# Fitting a nanobody to the helical face of a tRNA deaminase

How can one binder satisfy a surface where aromatic rings and leucines lie beside glutamates and lysines? The oily groups favor burial, while the charges need water or a polar partner. This is the problem posed by a largely helical site on tRNA-specific adenosine deaminase from the Terrabacteria group.

Target sequence: MNNNDDFYYMNEALKEAYKAYRADEVPVGCVIVHNGKIIARAHNKRQKKHDVFGHAEIVAIKKATKRLHSWILDEATMYVTLEPCLMCAGSILQSRIKKLVYATCEQKFGVIESKMQIFNNQSIFNHSVEVVSGIFKLEASELLKEYFKQKRKSKIKKKK

Starting nanobody: EVQLVESGGRLVRTGGSLRLSCAASGRTSDIIREGWFRQAPGKEREVVAAIILSIDFRWHADFVKGRFTISRDNAKNTVYLQMNSLKPEDTAVYYCAARLMFDSSEDEQYWGQGTQVTVSS

Every structure and outcome here is a computational prediction, not a laboratory measurement. Numbering runs sequentially along each chain, with no antibody scheme. Swaps are always in the nanobody, and each mutant is compared with the baseline, the best design so far.

## CDR1 and the aromatic contacts

In the binder's CDR1 loop, I32 rests on target F136, while F102 in CDR3 lies against target N4 and Y8. What does I32G+F102W do? It is predicted to weaken binding, and no reliable complex emerges. Glycine may leave a gap, or tryptophan may crowd the helix.

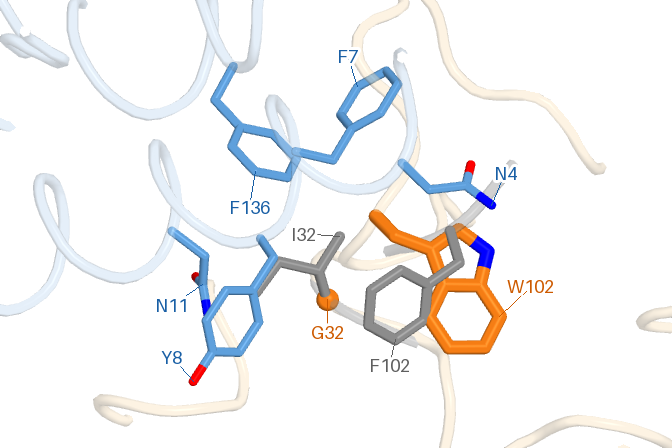
I32G+F102W is overlaid on the baseline pose, with old side chains gray, new ones orange, and target residues, including N4, Y8 and F136, blue. Each close-up shows one of several predicted models, with close polar atoms joined by dashes; the text counts only contacts that most of the models share.

Binder R33 in CDR1 touches target L138 and forms a salt bridge with E139. What if it changes along with the ring beside target N4 and Y8, in R33P+F102Y? Predicted affinity is far lower, with no dependable pose. Proline cannot donate a hydrogen bond to the glutamate and may distort the loop.

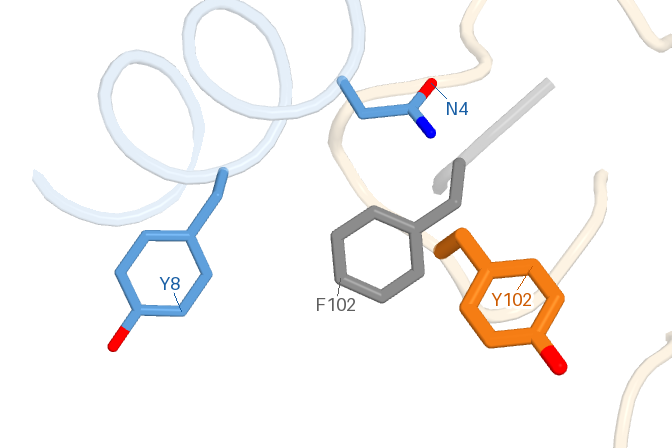
F102Y is overlaid on the baseline pose near target N4 and Y8.

Binder F57 in CDR2 nestles among target Y18, Y21, L143 and E146, whereas E106 in CDR3 has no steady partner. How does R33F+F57N+E106Q fare? It scores far below the baseline and cannot be placed reliably. Losing either a polar partner for target E139 or the ring at binder position 57 could be responsible.

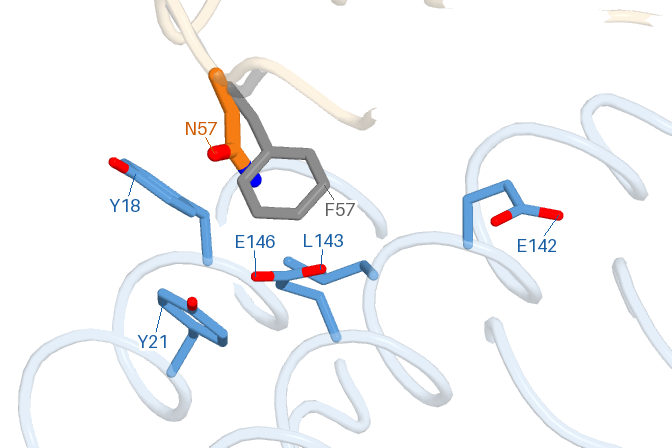
F57N is overlaid on the baseline pose among target Y18, Y21, L143 and E146.

Binder D103 in CDR3 only grazes target N4 and F7. What happens when it changes with both phenylalanines, in F57W+F102T+D103M? The mutant is predicted to be damaging, and its pose is uncertain. Tryptophan may fit the hollow by target Y18 poorly, though either accompanying swap could contribute.

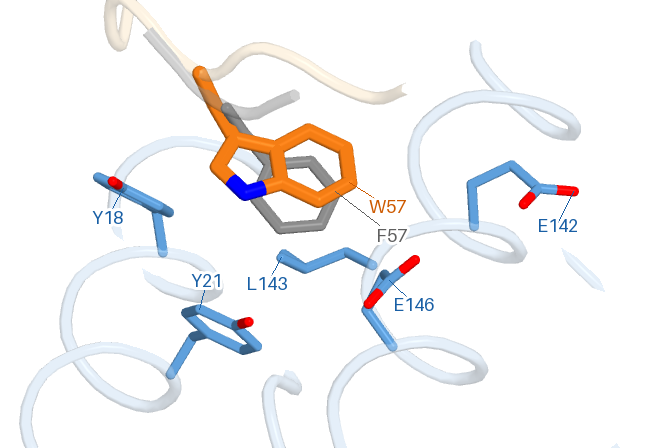
F57W is shown with target Y18, Y21, L143 and E146.

Does R33T+F102Y+D103Q, which alters the partner of target E139 and the loop beside target N4, shift the balance? It is predicted to be neutral, so the starting design remains the baseline. Binder T33 hydrogen-bonds to target E139, Y102 meets target N4 and F7, and W59 gains target E146. A small hydroxyl group can apparently stand in for arginine here.

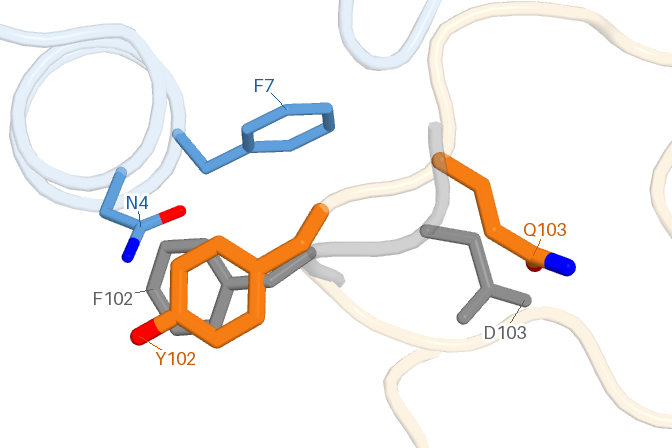
F102Y+D103Q appears near target N4 and F7, with the old binder overlaid on the new pose.

Binder I52 in CDR2 leans on target L14 and E139. What of I32F+I52K+D103A, which also changes the residues by target F136 and F7? Predicted affinity is lower, and no clear pose forms. Burying lysine beside a leucine may be costly, but that swap is not isolated.

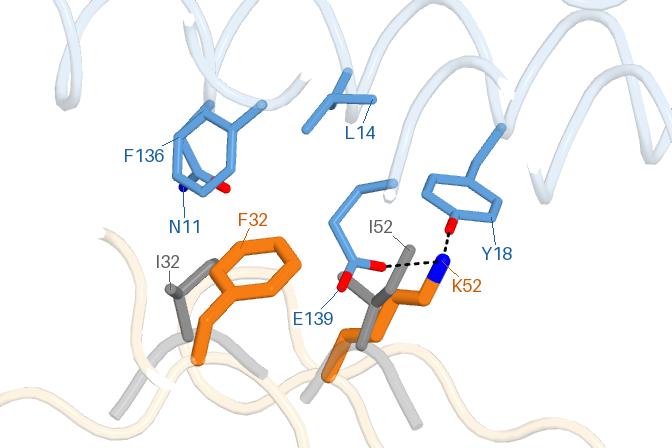
I32F+I52K is shown with target L14, F136 and E139.

Can R33Y alone replace the arginine's contacts with target L138 and E139? It is predicted to be strongly deleterious, leaving no trustworthy pose. Tyrosine has a hydroxyl, as threonine does, but its long, rigid ring probably cannot fit while presenting that group to the glutamate.

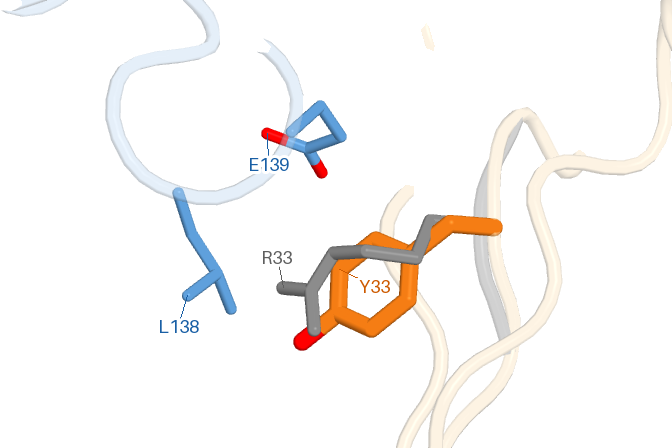
R33Y is overlaid on the baseline pose beside target L138 and E139.

## CDR2 and the target's tyrosines

Suppose the side chain against target Y18 and Y21 becomes aliphatic, and a binder glutamate with no steady contact shortens. How does F57L+E106D compare? It scores far below the baseline, without a settled pose. Since binder E106 contributes little contact, the likelier cause is that leucine cannot reproduce the ring's broad, flat packing.

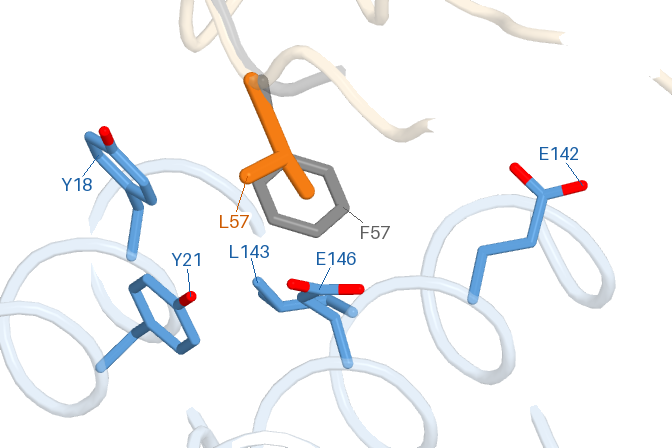
F57L is shown among target Y18, Y21, L143 and E146.

Binder D56 in CDR2 brushes target Y18, while R99 in CDR3 lies on target F136 and pairs with E139. What follows from D56L+R99N? It is predicted to weaken binding greatly, and the complex is unresolved. Asparagine is short and uncharged, so the lost salt bridge is a plausible cause.

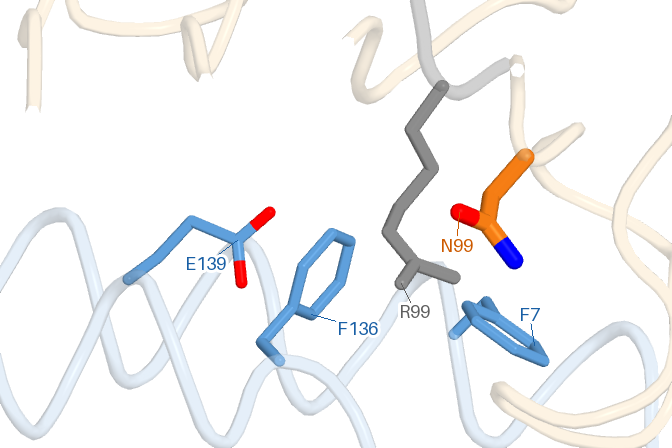
R99N is shown with target F7, F136 and E139.

## CDR3 and the target's first helix

What does D103Q do alone, at a position that just skims target N4 and F7? It is predicted to be beneficial and joins the baseline. The glutamine still hardly reaches target F7, but binder R33 gains a salt bridge to target E142, and framework D62 settles against target K149. Local contacts do not explain the gain; removing a charge may act indirectly.

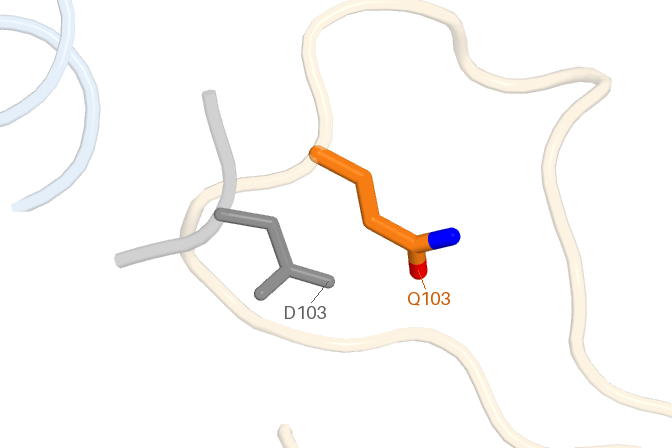
D103Q is shown with no target residue near enough to draw.

Binder I32 still touches target F136, and F102 now meets target N4 and F7. How does I32F+F102Y fare? Predicted affinity is higher, and both swaps are kept. Binder F32 spans target L14, F136 and E139, while Y102 retains its position's partners. The salt bridge from binder R33 moves from target E142 to E139. Fuller packing by F32 may explain the gain, although the pair shares the credit.

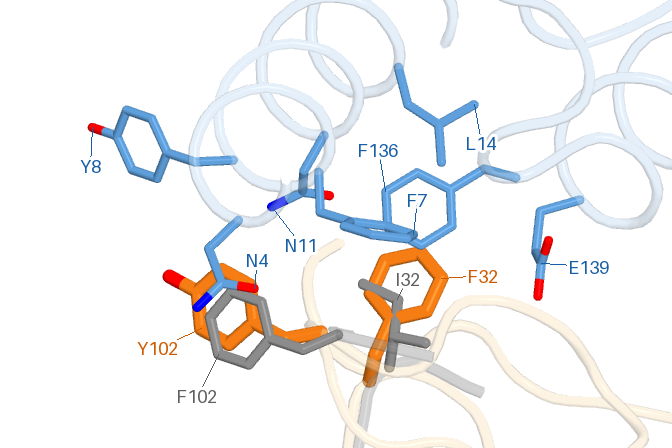
I32F+F102Y is shown with target N4, F7, L14, F136 and E139.

In this baseline, M101 in CDR3 rests on target N11, S54 in CDR2 brushes the same asparagine, and S104 in CDR3 grazes target F7. What comes of S54D+M101F+S104T? It scores below the baseline. Binder D54 pairs with target K15, F101 covers target F7, Y8 and N11, and T104 presses on F7, but binder F32 loses target L14. The added contacts may come at the expense of existing packing.

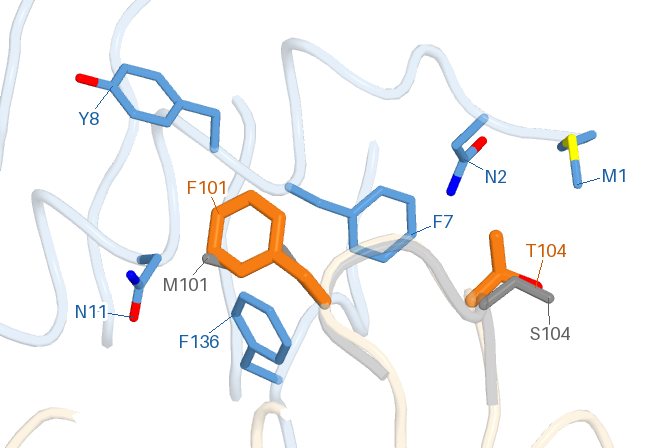
M101F+S104T, from the triple mutant, is shown with target F7, Y8, N11 and F136.

And M101F+S104T, at the same contacts with target N11 and F7 but with binder S54 intact? This is also predicted to be deleterious, so the loss does not require the aspartate. Binder F101 reaches only target N11. T104 engages target F7 as binder Y102 loses it, and binder F57 slips off target Y21. Threonine may be competing with its neighbors for F7.

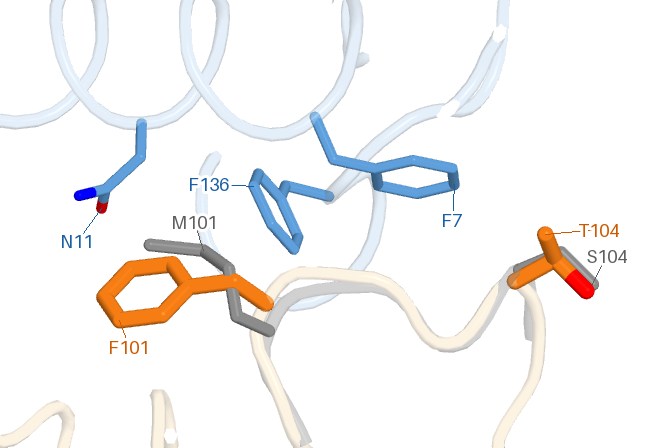
M101F+S104T is shown with target F7, N11 and F136.

Binder R33 pairs with target E139, M101 touches target N11, and E108 in CDR3 has no stable contact. Where does R33T+M101F+E108F land? It is predicted to strengthen binding and becomes the baseline. Binder T33 hydrogen-bonds to target E139, F101 spreads over target F7, Y8, N11 and F136, and F108 finds target L138. Binder E106 also reaches target K137. Wider hydrophobic coverage probably outweighs some packing lost elsewhere, though no single swap can claim the gain.

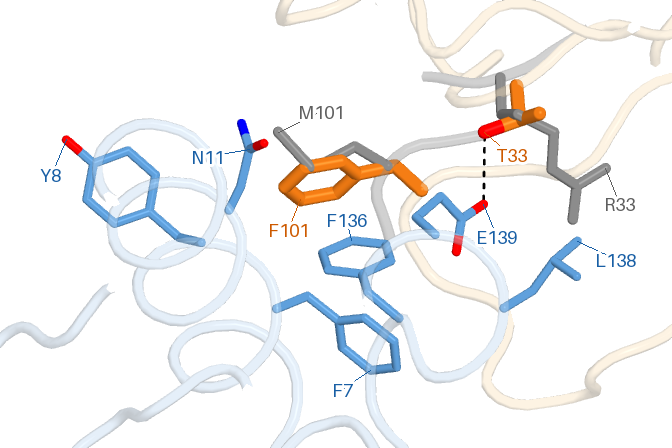
R33T+M101F is shown with target F7, Y8, N11, F136 and E139.

## The rim and center of the interface

Binder S54 now hydrogen-bonds to target N11, and R58 in CDR2 has no regular partner. What does S54D+R58S change? It is predicted to be tolerated without a gain, and the baseline stays. Binder D54 keeps the hydrogen bond and adds a salt bridge to target K15, while S58 skims target E146. The new ion pair may only repay the cost of shedding water.

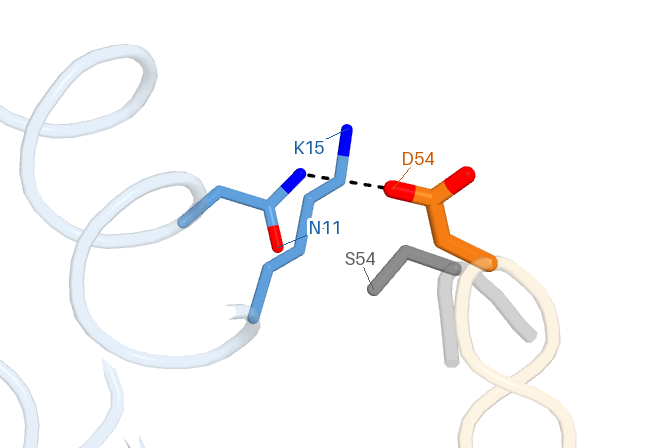
S54D is shown beside target N11 and K15.

Binder F57 still sits among target Y18, Y21, L143 and E146, with Y102 against target N4 and F7. How does F57L+Y102M do in this setting? Predicted affinity is far lower, with no credible pose. Both contacts lose their rings, and the recurrence of F57L in a steep drop suggests that hydrophobicity alone is insufficient there.

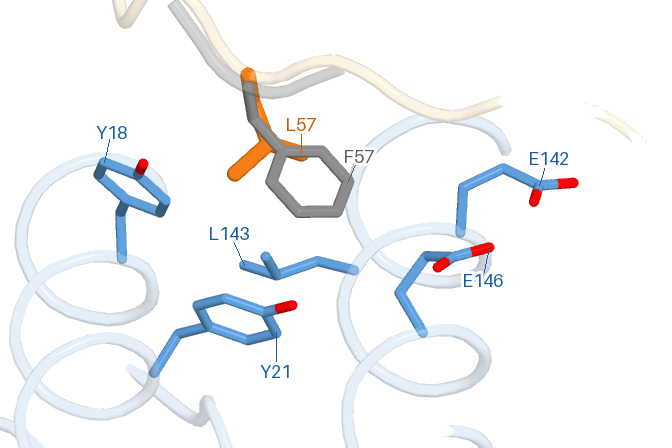
F57L is overlaid on the baseline pose among target Y18, Y21, L143 and E146.

Binder T33 and I52 both contact target E139, and F101 covers the patch around target F7. What is the effect of T33A+I52Y+F101I? It is predicted to be severely damaging, and the binder's placement is uncertain. A lost hydrogen bond, crowding by tyrosine and reduced aromatic packing could each contribute.

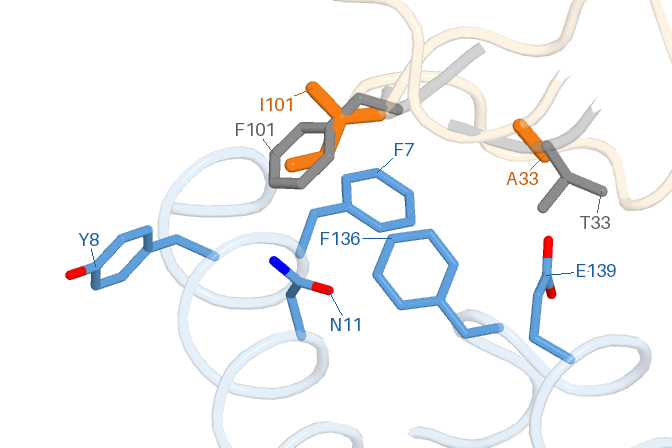
T33A+F101I is shown with target F7, Y8, N11, F136 and E139.

## The whole interface

The best design carries I32F+R33T+M101F+F102Y+D103Q+E108F, and its predicted affinity is far higher than that of the start.

Final nanobody: EVQLVESGGRLVRTGGSLRLSCAASGRTSDIFTEGWFRQAPGKEREVVAAIILSIDFRWHADFVKGRFTISRDNAKNTVYLQMNSLKPEDTAVYYCAARLFYQSSEDFQYWGQGTQVTVSS

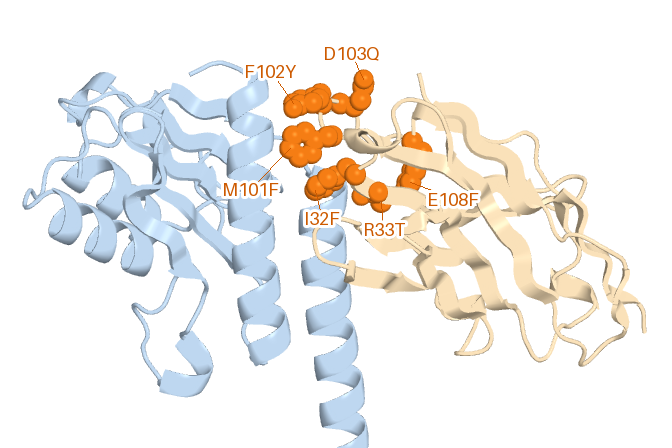
The final complex shows the target in pale blue and the binder in pale orange, with changed side chains as orange spheres.

The predictions favor aromatic packing around a well-partnered target E139. In the best design, that glutamate receives a salt bridge from binder R99 and a hydrogen bond from T33, with I52 packed alongside. Position 33 accommodates arginine or threonine, whereas tyrosine is predicted to be damaging by itself. Mutants with proline, phenylalanine or alanine there, or with I52 or R99 replaced, also score below their baselines, though always with other swaps present.

Around this center, the predictions favor keeping binder F57 against target Y18, Y21 and L143, and avoiding leucine, asparagine or tryptophan there. They also favor, as combinations, phenylalanine at 32 by target L14 and F136 with tyrosine at 102 by target N4 and F7, and phenylalanines at 101 and 108 by target F7 and L138 with threonine at 33. At the binder's edge, they prefer neutral glutamine to aspartate at 103 and suggest leaving serine at 104, while an extra salt bridge to target K15 brings no evident advantage.